A binder for this site on a lipocalin family protein from Hymenobacter faces a mixed chemical problem. The surface combines aromatic and aliphatic side chains, acidic groups and an available strand edge, so a partner must cover nonpolar patches while accommodating nearby charges and backbone hydrogen bonds. The binder here is a nanobody of 120 residues. All structures and effects on binding are computational judgments drawn from predicted interfaces, not measurements.

Target sequence: MNKLFSFAVSLALTGALVSCGDDNNNDPQPTNQTATEKLMAKTWMVTAVTEKEGTKAAVDIFTSEDACFKDNLYKFQASNAFVVDEGKTKCFSASPQTLTGQWSLSNNDQTLSGAVSFTAAPGFVYDVELTGTIEELNQTRLILVDTETVSGVTTVTRTTFTAQ

Starting nanobody sequence: QVQLQESGGGSVQAGGSLRLSCVASGSSIKDYRLDWYRQAPGKQRELVAGISPGGSTKYGDFVKGRFTISRDNAKNTVYLQMDSLKPEDTAVYYCAATLRIGPLFKKKYWGHGTQVTVSS

The predicted pose of the binder on its target:
């Protein structure tokens, strides 16, 4: 429940392109899509996750995940709506087919955050969270890198989404 | 399926100590991240301390070395040793257990909270 408030509704620096004198009233330049525009244009599915702890090699933590989590669809919609669709299979039969939370960009569109929570029972919550620095964002891929340091140990989680 | 029950709260004078316990039932907590949060009236809930399954610890900035989190997986329990308590530490303290269950997905269990009151 209180995760909804840790969702920083901070300034989405909408990639309102500073018009570089190309205001022709018809089209943006083909190569100058904002991060917001690229995120909103696609439906995303997670296709890989790796985790690197300290100096150890990165480890695949996606292949062993339950299949019902692997068909989930992620959408970044207008008004900062972050939509999680359970896809063809649900891991929790009581959950709704879609969950809606909020997403935002920060740090000059370099950091993406999104979150939604589902309270399954008093004191029991399922959280869907993404956060990270955008390493790659194009028409087919989104790669987020989340870095967390706890007691001097740095863990890097790298999540790959593929456009559907 | 995890139920969390906090204990060890109470009233102490400033400078005193308390030890909070949070016992889990229903499932083993050995693979869970365990956290203590606190919430004073009118304030947002804030992280006090966390401990990973591997034992790595994290503390809120306000702790400044006064609190120590620990876990005993054999007893299915997480502890918060609180020393050098101040009136501003007065809050309800909550235990939480978090487990990654899928890409982007976590399940989280919350305890009911225990009151800590520090008088000047």
């Amino acid at each position: 429940m209180n995760k909804l408030f840790s969702f920083a509704v901070s300034l989405a620096l909408t990639g309102a392109l500073v018009s570089c004198g190309d205001d022709n009233n018809n089209d943006p330049q083909p190569t100058n899509q904002t991060a917001t525009e690229k995120l909103m244009a696609k439906t995303w599915m997670v296709t890989a996750v790796t985790e690197k702890e300290g100096t150890k090699a990165a480890v695949d933590i996606f292949t062993s995940e339950d299949a019902c989590f692997k068909d989930n669809l992620y959408k970044f919609q207008a008004s900062n709506a972050f939509v999680v669709d359970e896809g063809k299979t649900k891991c929790f039969s009581a959950s709704p087919q879609t969950l809606t939370g909020q997403w935002s960009l920060s740090n000059n569109d370099q950091t993406l955050s999104g979150a939604v929570s589902f309270t399954a029972a008093p004191g029991f919550v399922y959280d869907v969270e993404l956060t990270g620095t955008i390493e790659e964002l194009n028409q087919t891929r989104l790669i987020l890198v989340d870095t967390e340091t706890v007691s001097g140990v740095t863990t890097v989680t790298r999540t790959t989404f593929t456009a559907q | 399926q995890v139920q969390l029950q906090e204990s060890g709260g109470g009233s102490v004078q400033a400078g005193g100590s308390l030890r909070l316990s949070c016992v889990a039932s229903g499932s083993s907590i050995k693979d869970y991240r365990l956290d203590w949060y606190r919430q004073a009236p009118g304030k947002q809930r804030e992280l006090v301390a966390g401990i990973s399954p591997g034992g790595s610890t994290k503390y809120g900035d306000f702790v400044k070395g006064r609190f120590t989190i620990s876990r005993d997986n054999a007893k299915n329990t997480v502890y918060l040793q609180m020393d050098s308590l101040k009136p501003e530490d007065t809050a309800v303290y909550y235990c939480a257990a978090t487990l990654r269950i899928g890409p982007l997905f976590k399940k989280k269990y919350w305890g009911h909270g225990t009151q800590v009151t520090v008088s000047s």

Residues are numbered sequentially along each chain, without an antibody numbering scheme. In the starting model, the nanobody's CDR3 loop supplies most of the interface. Its L104, K106 and K108, followed by framework residue W110, form backbone hydrogen bonds with target E129, D127, V125 and G123, respectively. CDR2 adds contacts around target E148, V150 and S151. Every replacement is made in the nanobody, and each variant is built from and compared with the incumbent, the best design so far.

## Variant 1: position 100

Replacing R with V at position 100 gives predicted binding far inferior to that of the starting design. In CDR3, R100 lies against target I61 and forms a salt bridge with target E65. Valine is shorter and uncharged, which may remove an anchor at this stage, but the variant yields no reliable pose to inspect.

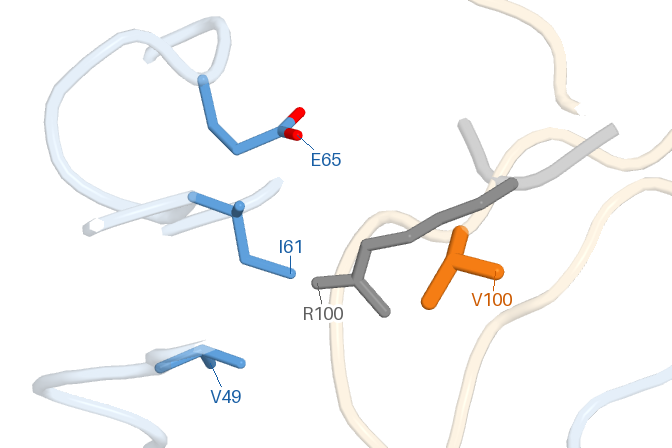
R to V at position 100 near target V49, I61 and E65, with the old side chain gray, the new one orange and target residues blue. Dashes in these pictures mark polar contacts in a single prediction; the text goes by what most predictions agree on, which may be fewer bonds.

## Variant 2: position 109

When Y to F at position 109 is modeled, the stability of the complex is essentially unaffected. Both rings rest against target F124, suggesting that the tyrosine hydroxyl contributes little. The incumbent keeps Y109.

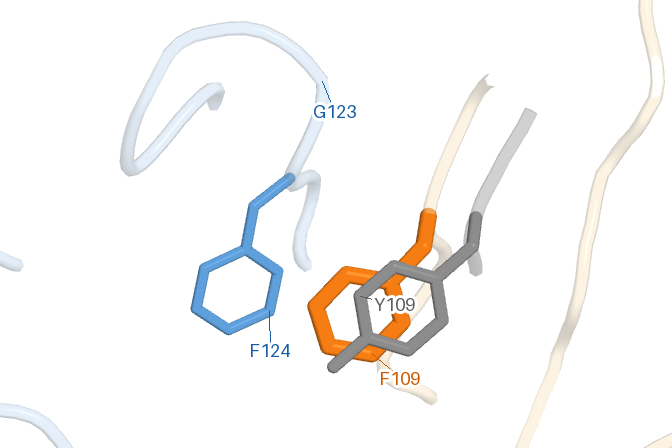
Y to F at position 109, beside target G123 and F124.

## Variant 3: position 101

With I to L at position 101, the nanobody is predicted to rank far below the incumbent. I101 sits among the target's aromatic F69, F92 and Y126, whereas the leucine variant cannot be placed with confidence. The two side chains have the same composition but branch differently, so shape may matter here beyond hydrophobicity.

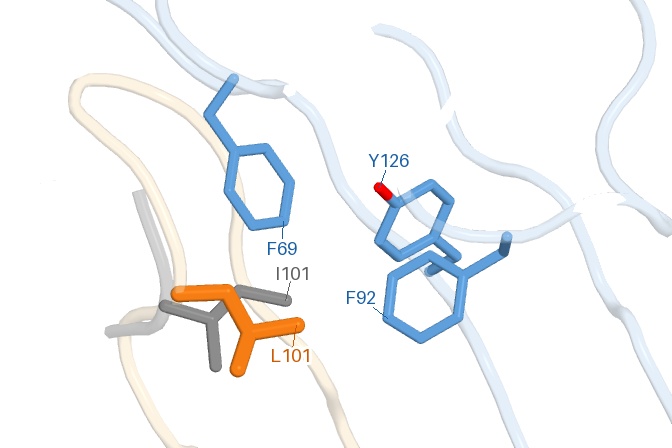
I to L at position 101, among target F69, F92 and Y126.

## Variant 4: position 105

The variant with F to D at position 105 is set against the incumbent, and its predicted binding is superior. F105 contacts target F69, N72 and V128. Aspartate retains F69 and instead meets target Y126, with which it forms a hydrogen bond. Elsewhere, binder K107 loses contact with target Y126, and binder K108 loses its salt bridge to target D127. A compact hydrogen bond acceptor may suit this spot better than a ring. D105 is carried forward.

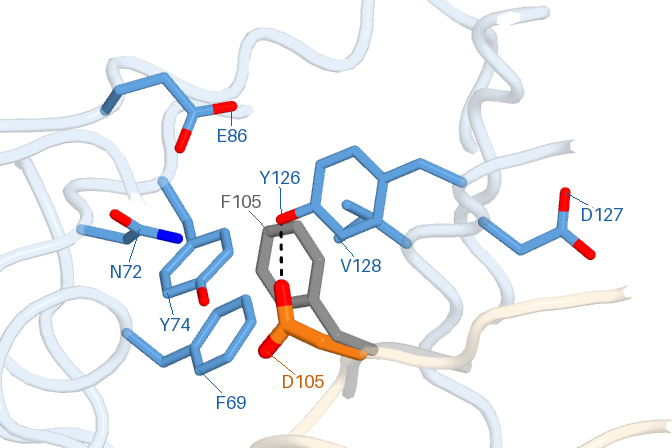
F to D at position 105, with target residues including F69, N72, Y126 and V128.

## Variant 5: position 108

Modeling K to E at position 108 destabilizes the predicted complex. The backbone hydrogen bond to target V125 persists, and glutamate adds packing against that residue, but its carboxylate lies close to target D127. Repulsion between the acids is a plausible cost in this setting. K108 stays.

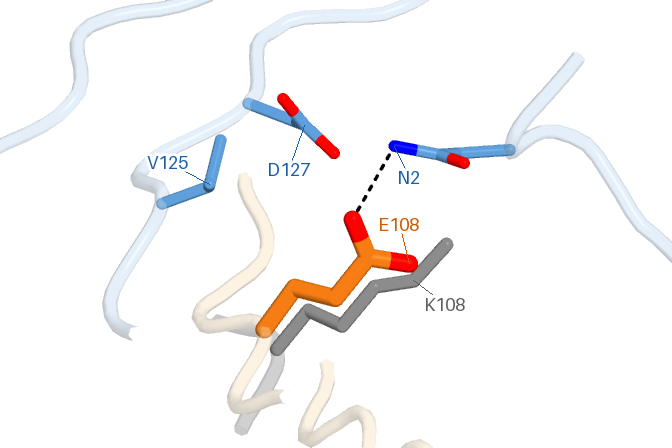
K to E at position 108, near target V125 and D127.

## Variant 6: position 107

With K to I at position 107, the design is expected to rank above the incumbent as a binder. Lysine contacts target F124, while isoleucine reaches both F124 and target F92. A branched hydrocarbon probably complements these rings better than a flexible, charged chain does. The new incumbent carries D105 and I107.

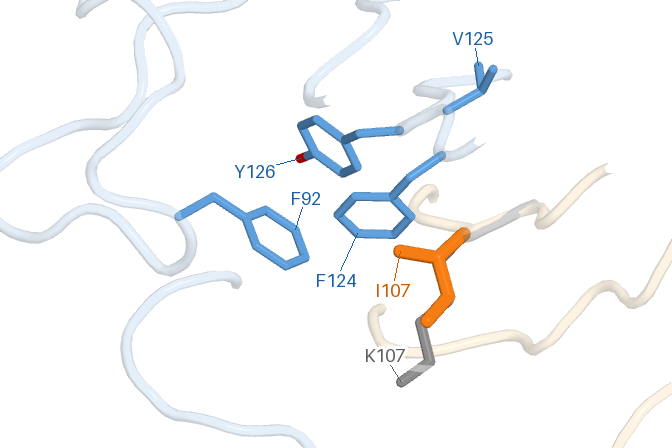
K to I at position 107, with target F92, F124 and Y126.

## Variant 7: position 101

Replacing I with H at position 101 gives inferior predicted binding. Histidine keeps isoleucine's contact with target F69 but loses target F92 and Y126. Binder G102 gains a backbone hydrogen bond to target E65, while binder R100 leaves target I61. The flat, polar ring appears to fill this aromatic cluster less well, and I101 is retained.

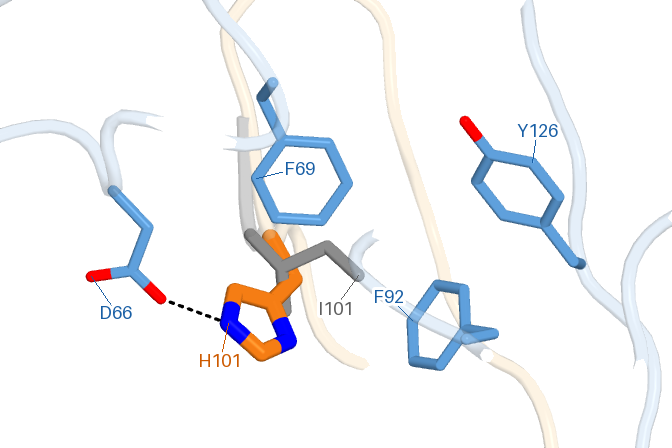
H in place of I at position 101, near target F69, F92 and Y126.

## Variant 8: position 104

When L to N at position 104 is modeled, the complex is strongly destabilized. Leucine nestles among target V46, Y74, L130 and F161. Asparagine preserves the L130 contact and the backbone bond to target E129, and forms a hydrogen bond with Y74, but no longer reaches V46 or F161. The new polar bond evidently fails to compensate for the lost nonpolar packing.

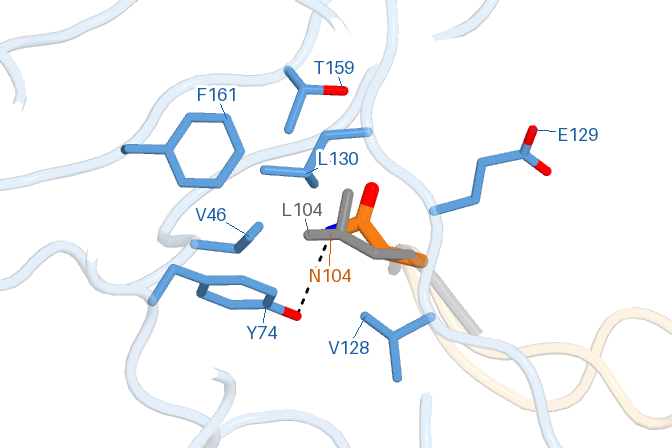
L to N at position 104, with target V46, Y74, L130 and F161.

## Variant 9: position 105

With D to Y at position 105, the predicted ranking falls far below the incumbent's. Tyrosine keeps contact with target F69 and Y126, adds target N72 and V128, and trades the hydrogen bond to Y126 for bonds to target N72 and E86. Binder R100 also loses target I61. Broader contact is therefore no guarantee of improvement. As with the original phenylalanine, a bulky ring may fit less well than aspartate, although the contacts do not explain so large a decline.

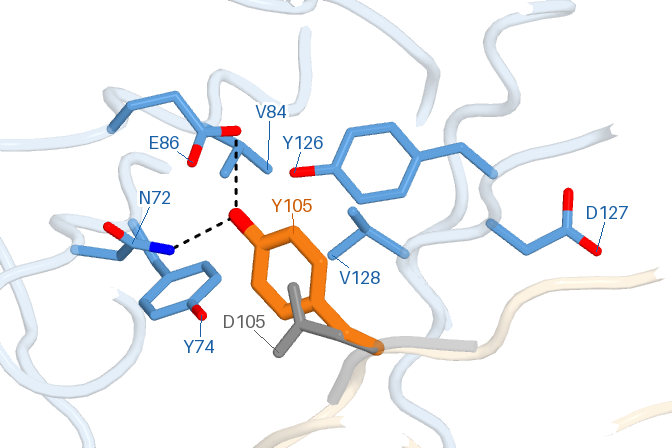
D to Y at position 105, near target N72, E86, Y126 and V128.

## Variant 10: position 109

The variant with Y to T at position 109 proves inferior to the incumbent in predicted binding. Tyrosine rests on target F124, whereas threonine only grazes F124 and target G123. Since phenylalanine keeps that packing and is tolerated, weakened contact with F124 is a likely cause.

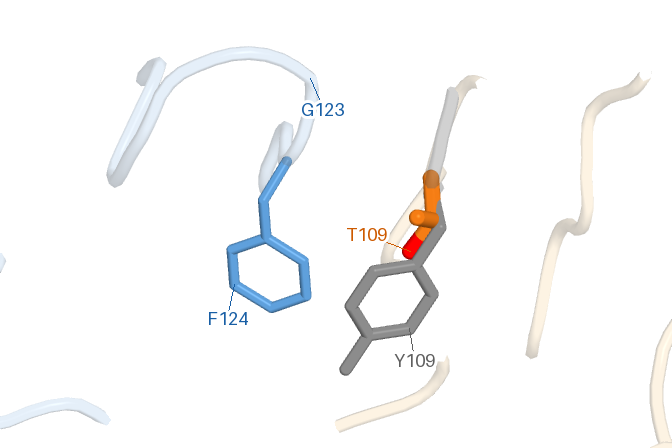
Y to T at position 109, next to target G123 and F124.

## Variant 11: position 56

Modeling S to R at position 56 leaves the predicted stability about the same. This CDR2 serine makes only marginal contact with target V150 in the incumbent. Arginine forms a salt bridge with target E53 and lies against target V153, yet these contacts bring no clear benefit, perhaps because they are peripheral. S56 remains.

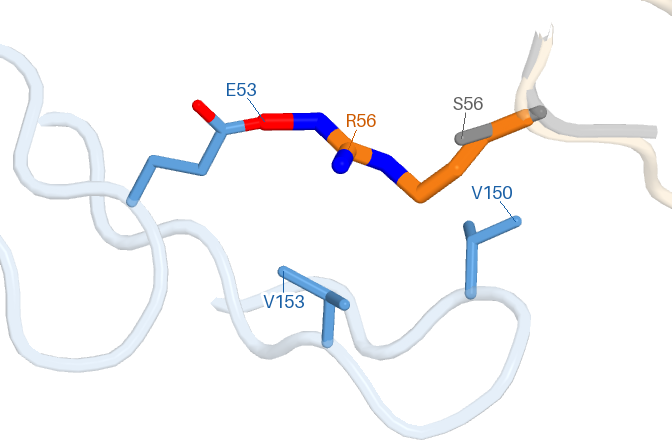
S to R at position 56, with target E53, V150 and V153.

## Variant 12: position 100

With R to Y at position 100, the nanobody is predicted to rank below the incumbent. Arginine's contact with target I61 and salt bridge to target E65 give way to packing against K3 and F5 at the target's N terminus. Binder K106 gains contact with target D127 and a salt bridge to target E129. As with valine, losing the positive charge may be costly in this arrangement of the loop.

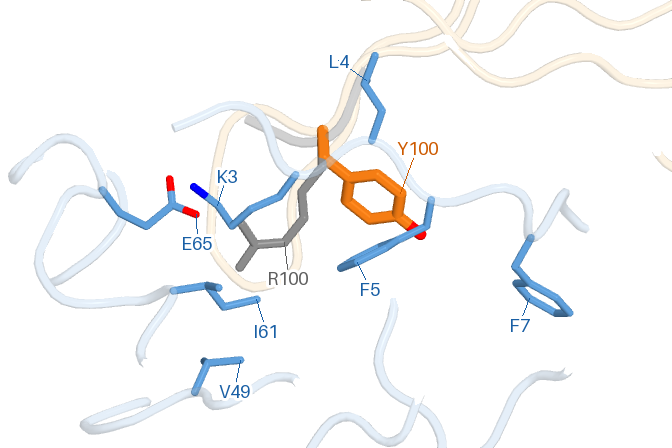
R to Y at position 100, with target K3, F5, I61 and E65.

## Variant 13: positions 102, 104 and 107

A variant combining G to R at position 102, L to F at position 104 and I to M at position 107 has inferior predicted binding. Where glycine skims target E65 and F69, R102 forms a salt bridge with target E51 and contacts target I61. F104 loses target V46 but adds packing on target E129 and T159, and M107 keeps target F92 and F124. Among other shifts, binder R100 loses target I61 and E65. The decline cannot be assigned to any one replacement.

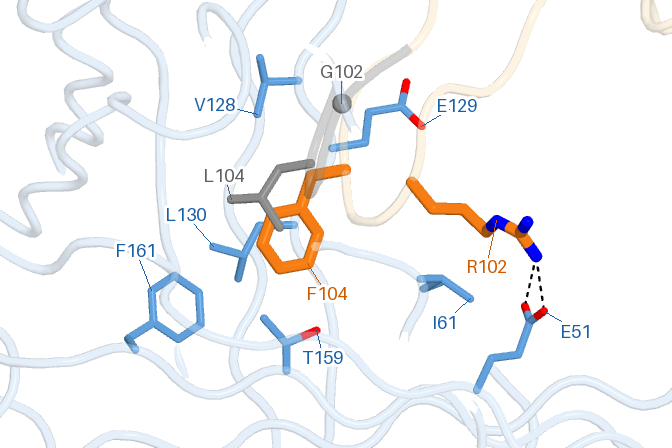
L to F at position 104 and G to R at position 102, with target E51, I61, L130, T159 and F161.

## Variant 14: positions 101, 102 and 109

When I to M at position 101, G to D at position 102 and Y to M at position 109 are modeled together, the complex is greatly destabilized. No dependable pose emerges. The replacements alter residues that contact the target's aromatic cluster and F124, and introduce an acid near target E65. Any of these could contribute.

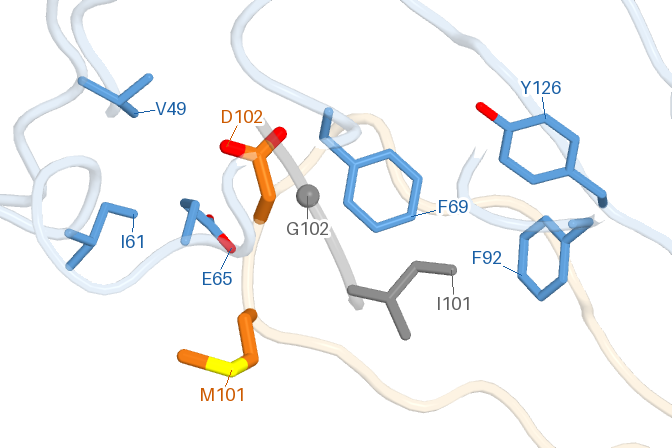
I to M at position 101 and G to D at position 102, laid onto the incumbent's pose near target E65, F69, F92 and Y126.

## Variant 15: position 101

With I to L at position 101, now alongside D105 and I107, the design is expected to rank below the incumbent. This time a pose is obtained, in which leucine contacts target F69 and F92 but misses target Y126. The decline is smaller than before, yet both results suggest that isoleucine's branching fits better.

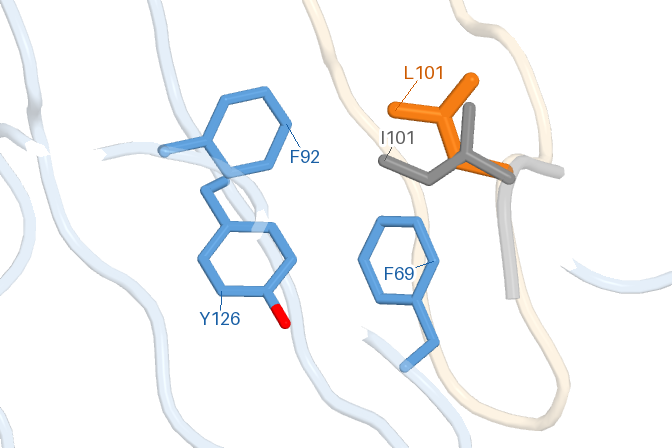
L replacing I at position 101, beside target F69, F92 and Y126.

## Variant 16: position 102

The variant with G to Y at position 102 is practically indistinguishable from the incumbent in predicted binding. Unlike the barely engaged glycine, tyrosine contacts target D66, C68, F69 and C91, with a hydrogen bond to D66. Binder P103 and L104 also gain contacts, but binder R100 loses target I61 and E65, and binder I101 loses target F69. Gains and losses may cancel, and G102 stays.

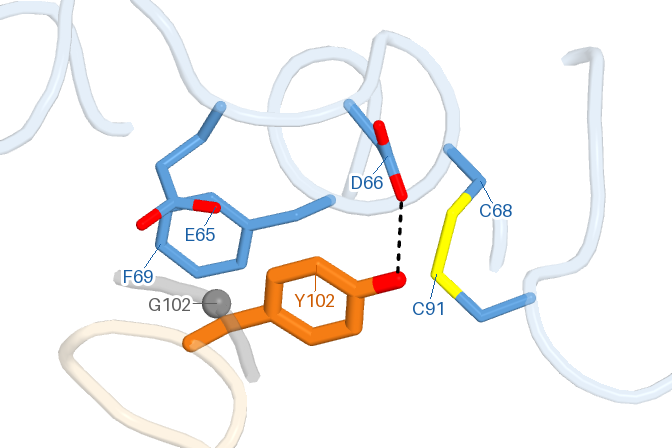
G to Y at position 102, with target D66, C68, F69 and C91.

## Variant 17: positions 102, 108 and 109

Modeled together, G to S at position 102, K to E at position 108 and Y to N at position 109 stabilize the predicted complex. S102 makes fuller contact with target F69 than glycine does, and N109 preserves the contact with target F124. E108 keeps the backbone bond to target V125 and lies against V125 and target D127, still with like charges close together.

The rest of the loop adjusts as well. Binder P103 moves from target V46 to V49 and I61, binder K106 gains packing on target D127, and binder R100 releases target I61 and E65. Because E108 alone is unfavorable, the benefit may come from the other replacements or from the combination. All three are carried forward.

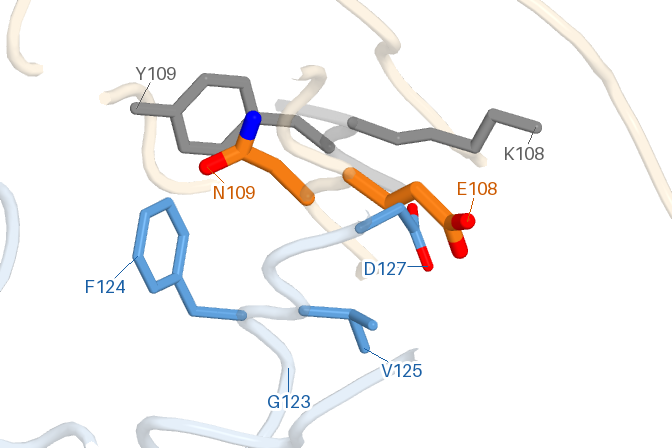
K to E at position 108 and Y to N at position 109, with target F124, V125 and D127.

## Variant 18: positions 101, 104 and 107

With I to F at position 101, L to T at position 104 and I to R at position 107, the nanobody is predicted to rank far below the incumbent. The variant has no credible pose. In the incumbent, these residues cover target F69 and F92, target V46, Y74 and F161, and target F92 and F124, respectively. Disrupted nonpolar packing is a reasonable inference, though the individual effects are unresolved.

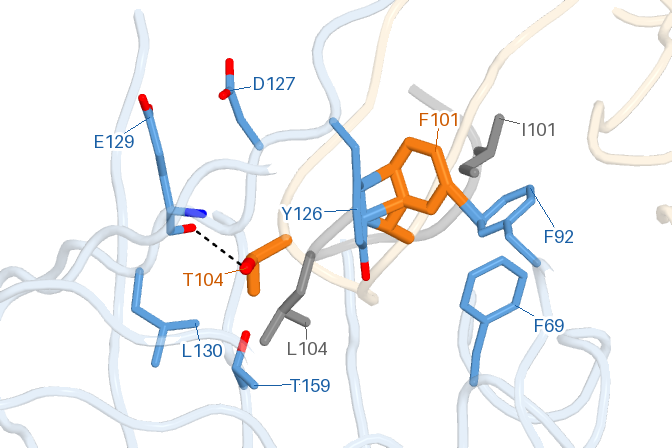
L to T at position 104 and I to F at position 101, with target F69, F92, Y126 and L130.

## The resulting design and the site's requirements

Variant 17 is the best design overall, with a confidently modeled interface and predicted binding far better than the starting design's. It differs from the start by S102, D105, I107, E108 and N109.

Final nanobody sequence: QVQLQESGGGSVQAGGSLRLSCVASGSSIKDYRLDWYRQAPGKQRELVAGISPGGSTKYGDFVKGRFTISRDNAKNTVYLQMDSLKPEDTAVYYCAATLRISPLDKIENWGHGTQVTVSS

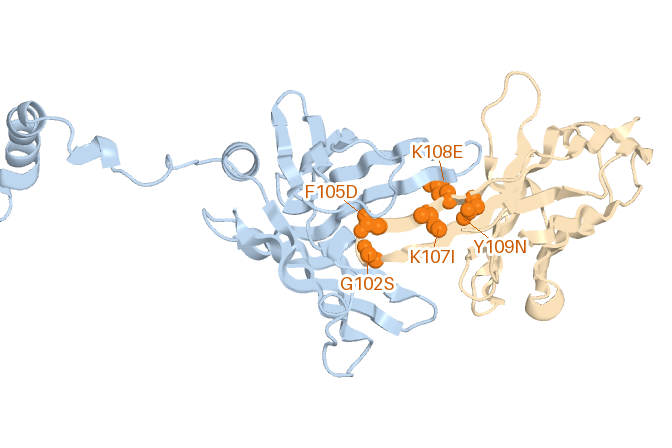
The final complex, with the target pale blue, the nanobody pale orange and side chains that differ from the start as orange spheres.

The predictions favor a CDR3 that pairs its backbone with the target strand from G123 to E129 and presents well-fitted aliphatic side chains to the neighboring nonpolar patches. On the binder, this means isoleucine at 101 against target F69 and F92, leucine at 104 against target V46, Y74 and F161, and isoleucine at 107 against target F92 and F124. Position 105 favors aspartate, which hydrogen-bonds to target Y126. Binder P103 and K106 add packing and a salt bridge to target E129, respectively, although neither is varied.

Binder position 109 appears to need contact with target F124, but not necessarily a ring. S102, E108 and N109 are supported only as a set. Arginine at 100 is preferred to valine or tyrosine in the earlier designs, even though its contacts are absent from the final model.

The predictions argue against leucine or histidine at binder position 101, a polar replacement such as asparagine at 104, aromatic rings at 105, threonine at 109 and glutamate introduced alone at 108. Extra contacts from arginine at 56 or tyrosine at 102 bring no computed advantage, so this target appears to reward the fit of the central loop more than additional contact.